Mutations in a minibinder against an archaeal PadR domain protein

Target, an archaeal transcription regulator PadR N-terminal domain-containing protein: MYIIEVRCLRSGITKLIILKILLKKGPKTGYELVKEIERITGGFWRPSPGGVYPLLSSLEEQGLIECCGEEVRKVYKITDLGKVKIEEFKKVEKELREKISALINVLASIIGEEDIKEIAYILVPENVPKKYKEIVKMEKEVIQIFARRVRRLLENEQKDLAIELLERTLKMSEEYLKKAGIKEKVVLKES

Starting binder, 64 residues: MEFLRSFLLSDDGRPLLPVVKPILKAVIEFFGDDDDDDDDDDVSDEEVVFEYYVLNQVYYEYDQ

Folding the sequences together gives this model.
């Protein structure tokens, strides 16, 4: 469906992703890193082992990760130098993301705020209010699981069930908006 | 992903591409190898959007 045609990301981007996973989730094998990347991208990207292991070797040569664990399976862990490098990058990233947030706010004030506000959470995730972060995280996970289930139906040649699932889910979401007294202005269009 | 791509490649979103590219370039400069890839001559706008999407998913999941 969508993984087959995904190009490799530039190596520096994948290295940053690896470092952040190891920082937040602890030591991982190369296989576990591939699975985590696939999970957080909702299945849109699964790097090949041939693409990941050279990056692990490069990060190890730079001293940003180290091998730990048993000889049966290499387990990688972020080093103190790797943590320092991420902290140094956070300062640069924060400044750049603040510029994007400011530009989005200016565009919203100029061209019509409703469409831009809906996009802001995609482009600048730090704009999500703190009190909603857990619900938005749950929303992301539910959407990814749902998309995966639709894909599994299609892969098993169950097109009619996939369509029915989509139609019933859309109808249910409309019922919840009505319960809340919310009037919807967005209409899904078919091509 | 399709919505993000459609918006950033549209007339309304295209002015944002130059703003998001510096984030990608900073990542490449901090973590990439010199001989690995070129930063901005052969990278299509669609690749830029996809890379930025992935970085945002990682940020959303692990950073605050």
């Amino acid at each position: 469906m969508y993984i087959i045609e995904v190009r490799c990301l530039r190596s520096g981007i994948t290295k940053l992703i690896i470092l952040k996973i190891l920082l937040k989730k602890g030591p991982k094998t190369g296989y576990e890193l591939v699975k985590e990347i696939e999970r957080i991208t909702g299945g849109f990207w699964r790097p090949s082992p041939g693409g990941v292991y050279p990056l692990l070797s490069s990060l190890e040569e730079q001293g940003l990760i180290e091998c730990c664990g048993e000889e049966v399976r290499k387990v990688y862990k972020i080093t103190d130098l790797g943590k320092v490098k991420i902290e140094e990058f956070k300062k640069v990233e924060k400044e750049l993301r603040e510029k994007i947030s400011a530009l989005i706010n200016v565009l919203a004030s100029i061209i019509g705020e409703e469409d831009i506000k809906e996009i802001a959470y995609i482009l600048v995730p730090e704009n999500v209010p703190k009190k909603y972060k857990e619900i938005v995280k749950m929303e992301k996970e539910v959407i990814q699981i749902f998309a995966r289930r639709v894909r599994r139906l299609l892969e098993n040649e169950q097109k009619d069930l996939a369509i029915e699932l989509l139609e019933r889910t859309l109808k249910m979401s409309e019922e919840y908006l009505k319960k809340a007294g919310i009037k919807e202005k967005v209409v899904l269009k078919e091509s | 992903m399709e919505f993000l791509r459609s918006f950033l490649l549209s007339d309304d979103g295209r002015p944002l591409l130059p703003v998001v590219k510096p984030i990608l370039k900073a990542v490449i400069e901090f973590f990439g190898d010199d001989d690995d890839d070129d930063d901005d001559d052969d990278v299509s706008d669609e690749e830029v959007v996809f890379e930025y999407y992935v970085l945002n998913q990682v940020y959303y999941e692990y950073d605050q």

The site was mostly helical. Binder helix 1 lay against target Ile119, Ile122 and Leu123, helix 2 ran from target Leu107 past Ile100 to Phe89 and Leu16, and helix 3 reached from target Leu9 and Trp45 toward Ile40 and Pro125. Each step mutated the best design so far, the incumbent. All structures were predicted, and every effect came from comparing models, not from measurement.

Step 1. Y52Q was strongly disfavored by the calculation. Tyr52, in binder helix 3, had rested against target Leu123 and hydrogen-bonded to its backbone. With glutamine, the model could not place the binder reliably. The smaller, flexible amide probably could not replace a ring that supplied both nonpolar surface and a well-placed hydroxyl.

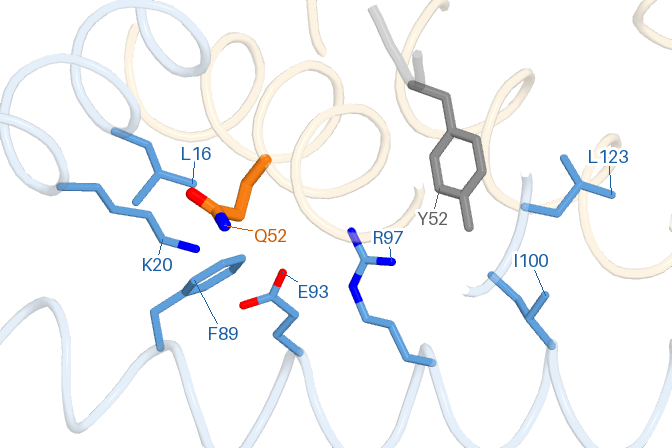
Y52Q, overlaid on the earlier pose near target Leu123, Ile100 and Arg97, with the old side chain gray, the new one orange and target residues blue. Here and below, any dashes link polar atoms that lie close in one sampled model; the text goes by what most predictions agree on, which may be fewer bonds.

Step 2. Q64D left the ranking essentially unchanged. The binder's last residue only grazed target Lys133 in either form, so the added negative charge found no salt bridge. Elsewhere, binder Asp33 lost its hydrogen bond to target Ser58.

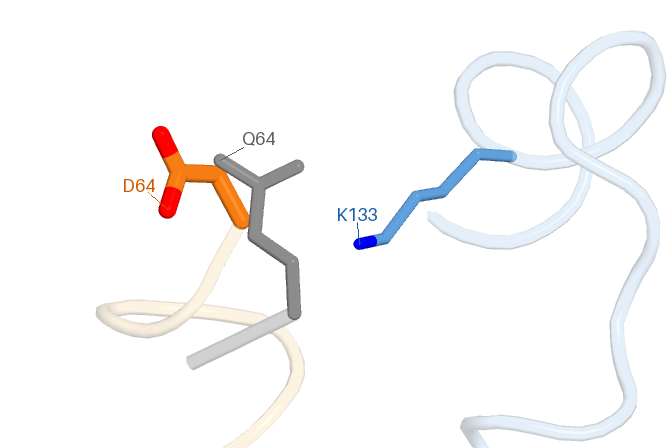
Q64D beside target Lys133.

Step 3. E51Q came out level in the prediction. Glu51, in binder helix 3, had formed a salt bridge with target Arg10 and a hydrogen bond to its backbone. Neutral glutamine lost both, along with contact to target Leu9, but still lay against Arg10 and Ile13. The charge pair appeared dispensable, although packing gains elsewhere may have masked a cost.

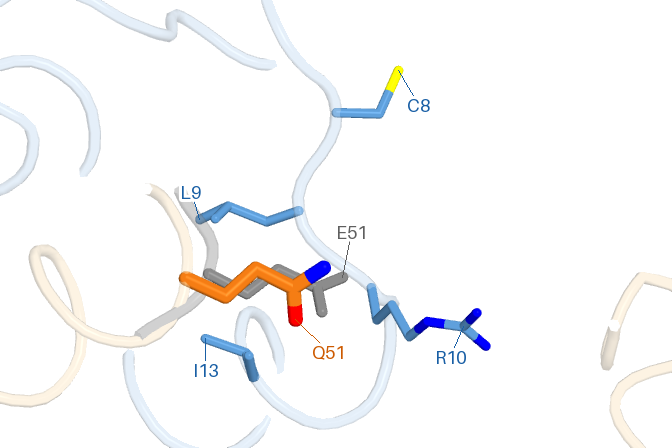
E51Q with target Leu9, Arg10 and Ile13.

Step 4. D33S made no appreciable difference to predicted binding. Asp33, in the binder's acidic loop, had paired with target Lys15 and hydrogen-bonded to Ser58, whereas serine merely brushed Lys15. Water competes for exposed polar groups, which may explain why these bonds counted for little.

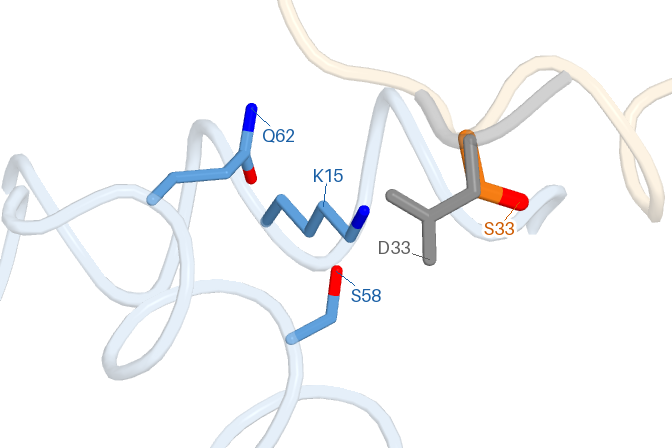
D33S near target Lys15, Ser58 and Gln62.

Step 5. I23Y was predicted to boost binding and became the incumbent. Ile23, in binder helix 2, had sat against target Leu96, Arg97 and Ile100. Tyrosine kept all three, extended to Glu93, and hydrogen-bonded to Glu93 and Arg97. It plausibly suited this mixed surface because its ring covered the nonpolar part while its hydroxyl reached the charged edge. Binder Phe7, Asp12 and Leu16 also gained contacts.

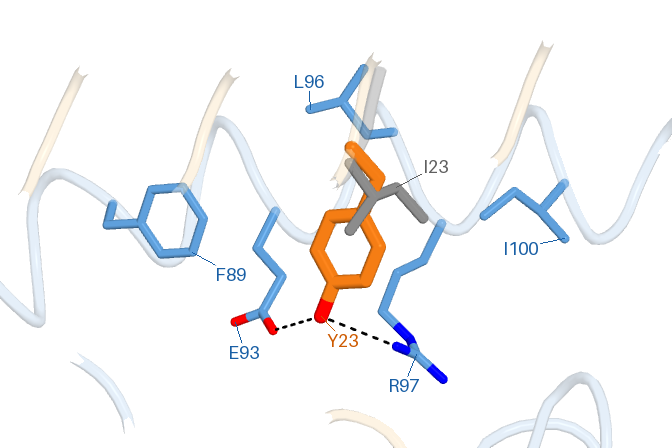
I23Y among target Glu93, Leu96, Arg97 and Ile100.

Step 6. With M1Q/F31L/E47I, the modelled interaction got weaker. Phe31, in binder helix 2, had nestled among target Gly12, Leu16, Leu19, Lys85, Ile86 and Phe89. Leucine picked up Lys15 but lost Gly12, Ile86 and Phe89, and neighboring binder Phe30 lost its backbone hydrogen bond to target Lys85. Binder position 1 still touched target Phe44, and position 47 had no stable partner before or after. A less well filled pocket was a likely cause, but F31L was not tested alone.

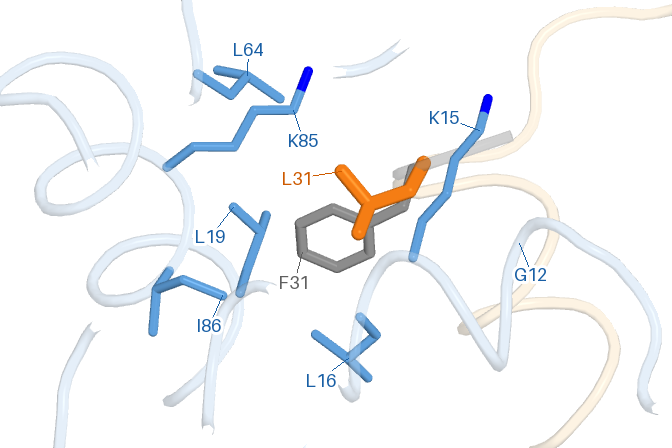
F31L with target Gly12, Lys15, Leu16, Leu19, Lys85 and Ile86.

Step 7. L8T/F30R/E47R ranked far worse. Binder Leu8, in helix 1, had touched target Leu123, while binder Phe30 had lain against target Glu88, Phe89 and Val92 and made the backbone bond to Lys85. None of the three new residues held a lasting contact, and the binder shifted. Replacing two hydrophobic side chains with polar ones probably loosened both helices, though the individual effects could not be separated.

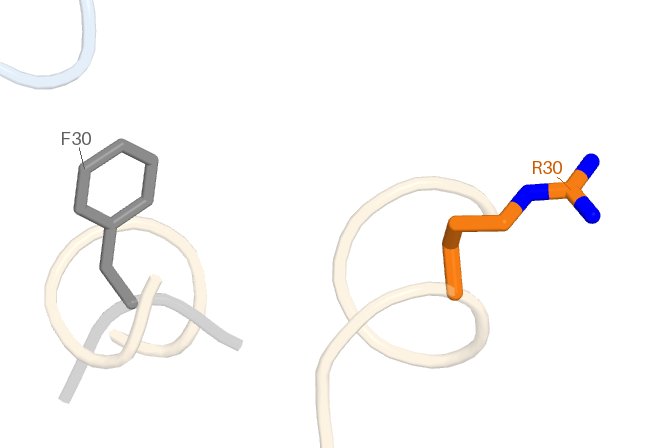
F30R, with the old binder overlaid on the new pose and no target residue near enough to draw.

Step 8. The calculation was indifferent to D12H. Asp12, in the loop after binder helix 1, had leaned on target Ile111, and histidine only skimmed Ile111 and Leu107. That loop contact seemed to contribute little.

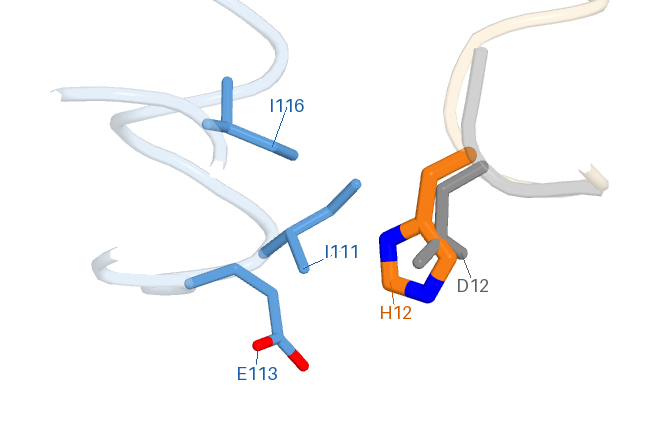
D12H near target Ile111, Glu113 and Ile116.

Step 9. D40V ranked about even with the incumbent. This position in the binder's acidic loop hardly reached target Arg10 as either aspartate or valine, so its charge apparently mattered little. A new salt bridge between binder Asp63 and target Lys90 brought no net gain.

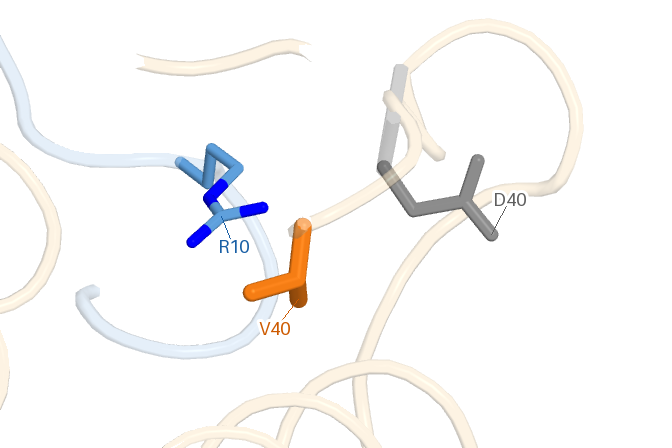
D40V beside target Arg10.

Step 10. V20A/Y52A/Y62E came out far behind in the prediction. Binder Ala52 still touched target Ile100 but lacked the tyrosine's hydrogen bond to the Leu123 backbone. Binder Tyr62, ending helix 3, had covered target Ile21, Lys24, Lys25 and Ile40 and hydrogen-bonded to Glu36; glutamate instead formed salt bridges with Lys20 and Arg97 in a shifted pose. Binder position 20 was marginal in both forms. The new charge pairs apparently could not make up for two missing rings. Step 1 made Tyr52 a suspect, but no mutation here was isolated.

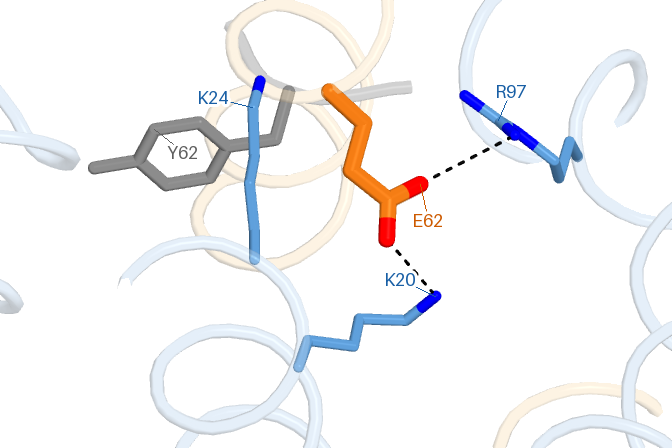
Y62E near target Lys20, Lys24 and Arg97, with the old binder overlaid on the new pose.

Step 11. F31P was predicted to diminish binding sharply. All the packing of binder Phe31 vanished, leaving only a backbone hydrogen bond to target Gln62, and binder Phe30 lost its hold on target Lys85 and Glu88. Proline is small and lacks the backbone NH that a helix uses, so it probably both emptied the pocket and distorted helix 2.

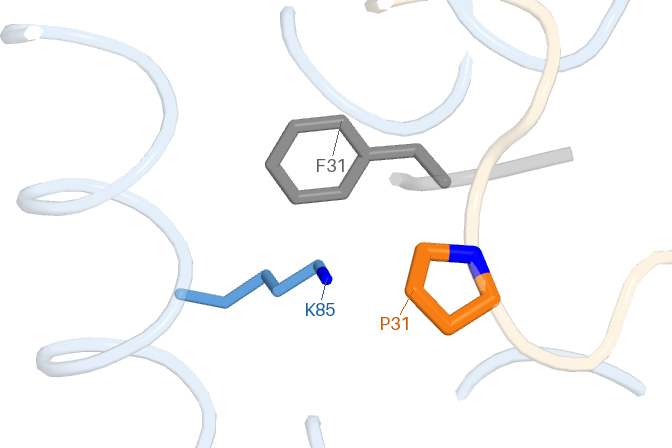
F31P near target Lys85, with the old binder overlaid on the new pose.

Step 12. F31Y/D39E/Y53W was neither favored nor disfavored. Binder Tyr31 retained every pocket contact except target Ile86, consistent with a preference for an aromatic ring there. In binder helix 3, Trp53 stayed on target Phe44 and exchanged the tyrosine's hydrogen bond to the Thr41 backbone for packing against that residue. Binder position 39 lost a faint contact with target Arg10.

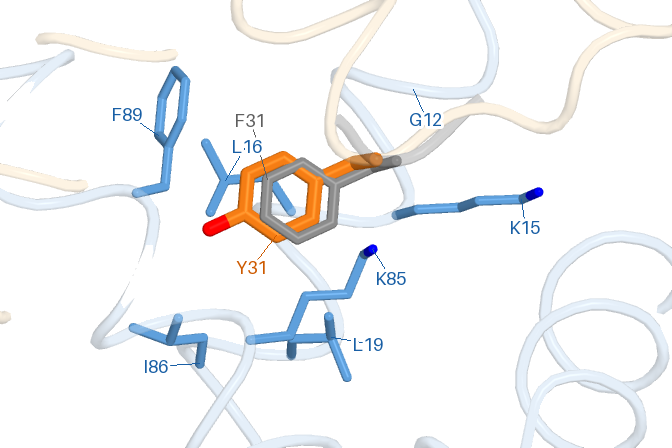
F31Y with target Gly12, Leu16, Leu19, Lys85, Ile86 and Phe89.

Step 13. With D39L, the modelled interaction stayed much the same. Binder Asp39 had scarcely met target Arg10, and leucine found no regular partner, so this loop position seemed to offer a hydrophobic side chain nothing to cover.

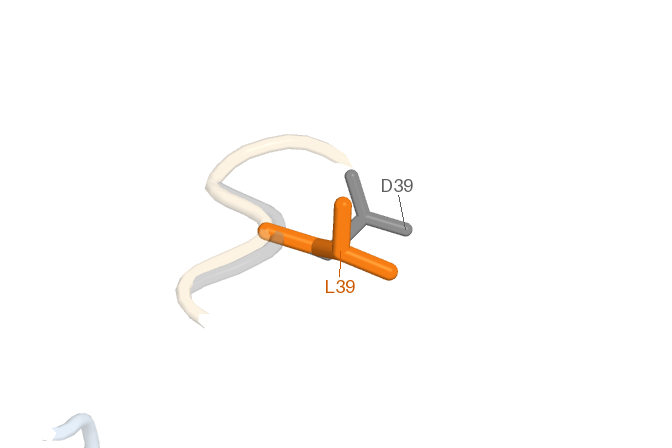
D39L, with no target residue near enough to draw.

Step 14. Y60N had no clear effect on predicted binding. Tyr60, late in binder helix 3, had touched target Pro125, Val136 and Lys137 and hydrogen-bonded to the backbones of Lys133 and Lys137. Asparagine kept only Pro125, and binder Gln57 lost its bond to target Lys140. The contacts did not explain why so much could go without a penalty.

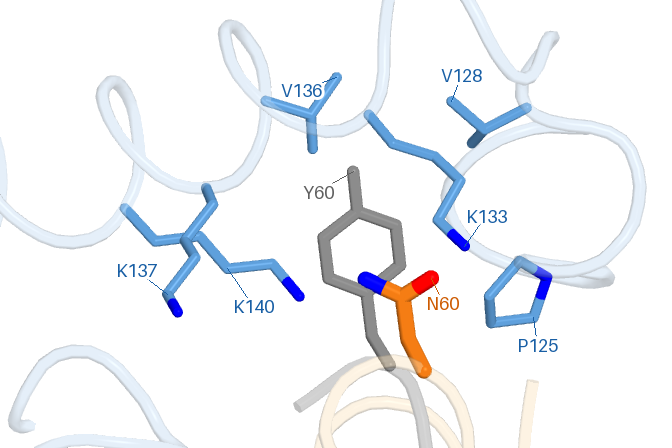
Y60N near target Pro125, Lys133, Val136, Lys137 and Lys140.

Step 15. V20L finished level with the incumbent in the calculation. The longer side chain, in binder helix 2, turned a glancing contact with target Ile100 into proper packing. However, binder Leu16 lost target Leu103 and binder Gln57 lost target Ile40, perhaps cancelling the gain.

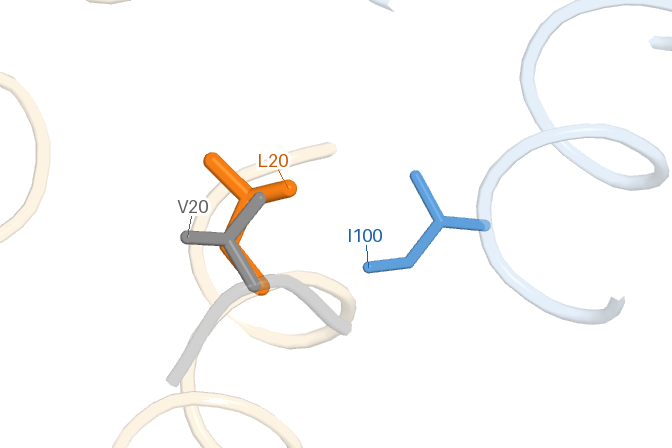
V20L beside target Ile100.

Step 16. F3E/Y53W/Y60Q came out ahead in the prediction and became the incumbent. In binder helix 1, Glu3 kept the phenylalanine's contact with target Ile122 but lost Ile119. Binder Trp53 lay against target Thr41 and Phe44, as in step 12, and binder Gln60 retained only target Pro125, like the asparagine of step 14. Binder Val19 gained target Lys99, but had also done so in steps that brought no improvement. The contacts offered no clear reason for the result, and no single mutation could be credited.

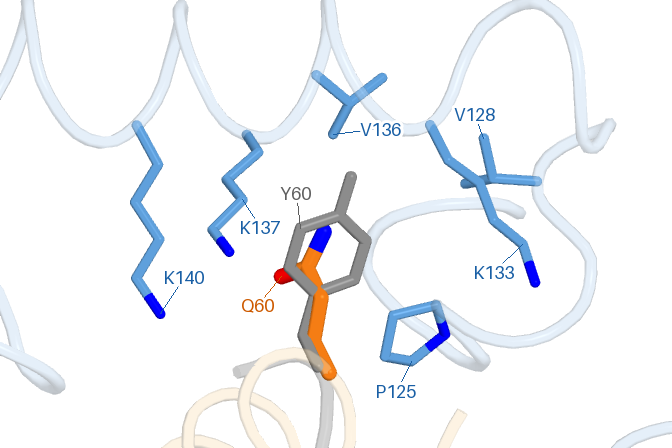
Y60Q near target Pro125, Lys133, Val136, Lys137 and Lys140.

The best design carried F3E/I23Y/Y53W/Y60Q, had a confidently modelled interface, and ranked far better than the start.

Final binder: MEELRSFLLSDDGRPLLPVVKPYLKAVIEFFGDDDDDDDDDDVSDEEVVFEYWVLNQVYQEYDQ

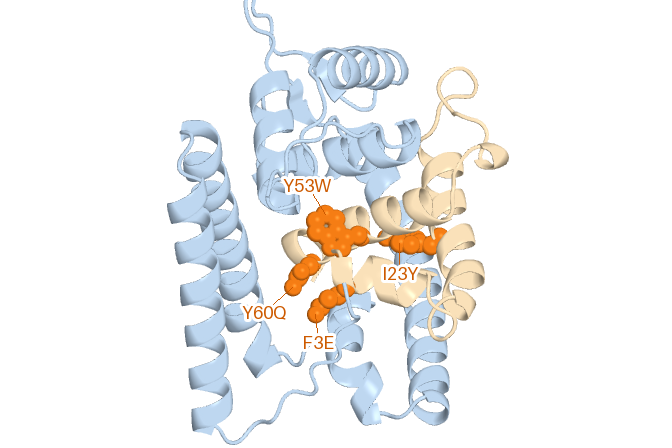
The final complex, with the target pale blue, the binder pale orange and the side chains that differ from the start as orange spheres.

Against this target, the predictions favored aromatic side chains at a few binder positions. The clearest were Tyr23, spanning target Leu96 and Ile100 and bonding to Glu93 and Arg97; Tyr52, reaching the target Leu123 backbone; and Phe31, in the pocket formed by target Leu16, Leu19, Lys85 and Phe89, where tyrosine also appeared acceptable. Binder Leu8 on target Leu123, Phe30 on target Phe89 and Tyr62 on target Ile21 and Ile40 looked worth keeping, though they were changed only in combinations.

The calculation was tolerant of the substitutions tried at binder positions 12, 20, 33, 39, 40, 51, 60 and 64, including those that removed salt bridges. It argued against proline at 31 and glutamine at 52 and, less directly, against shrinking the ring at 31 or trading hydrophobic packing for charged side chains at 30 and 62.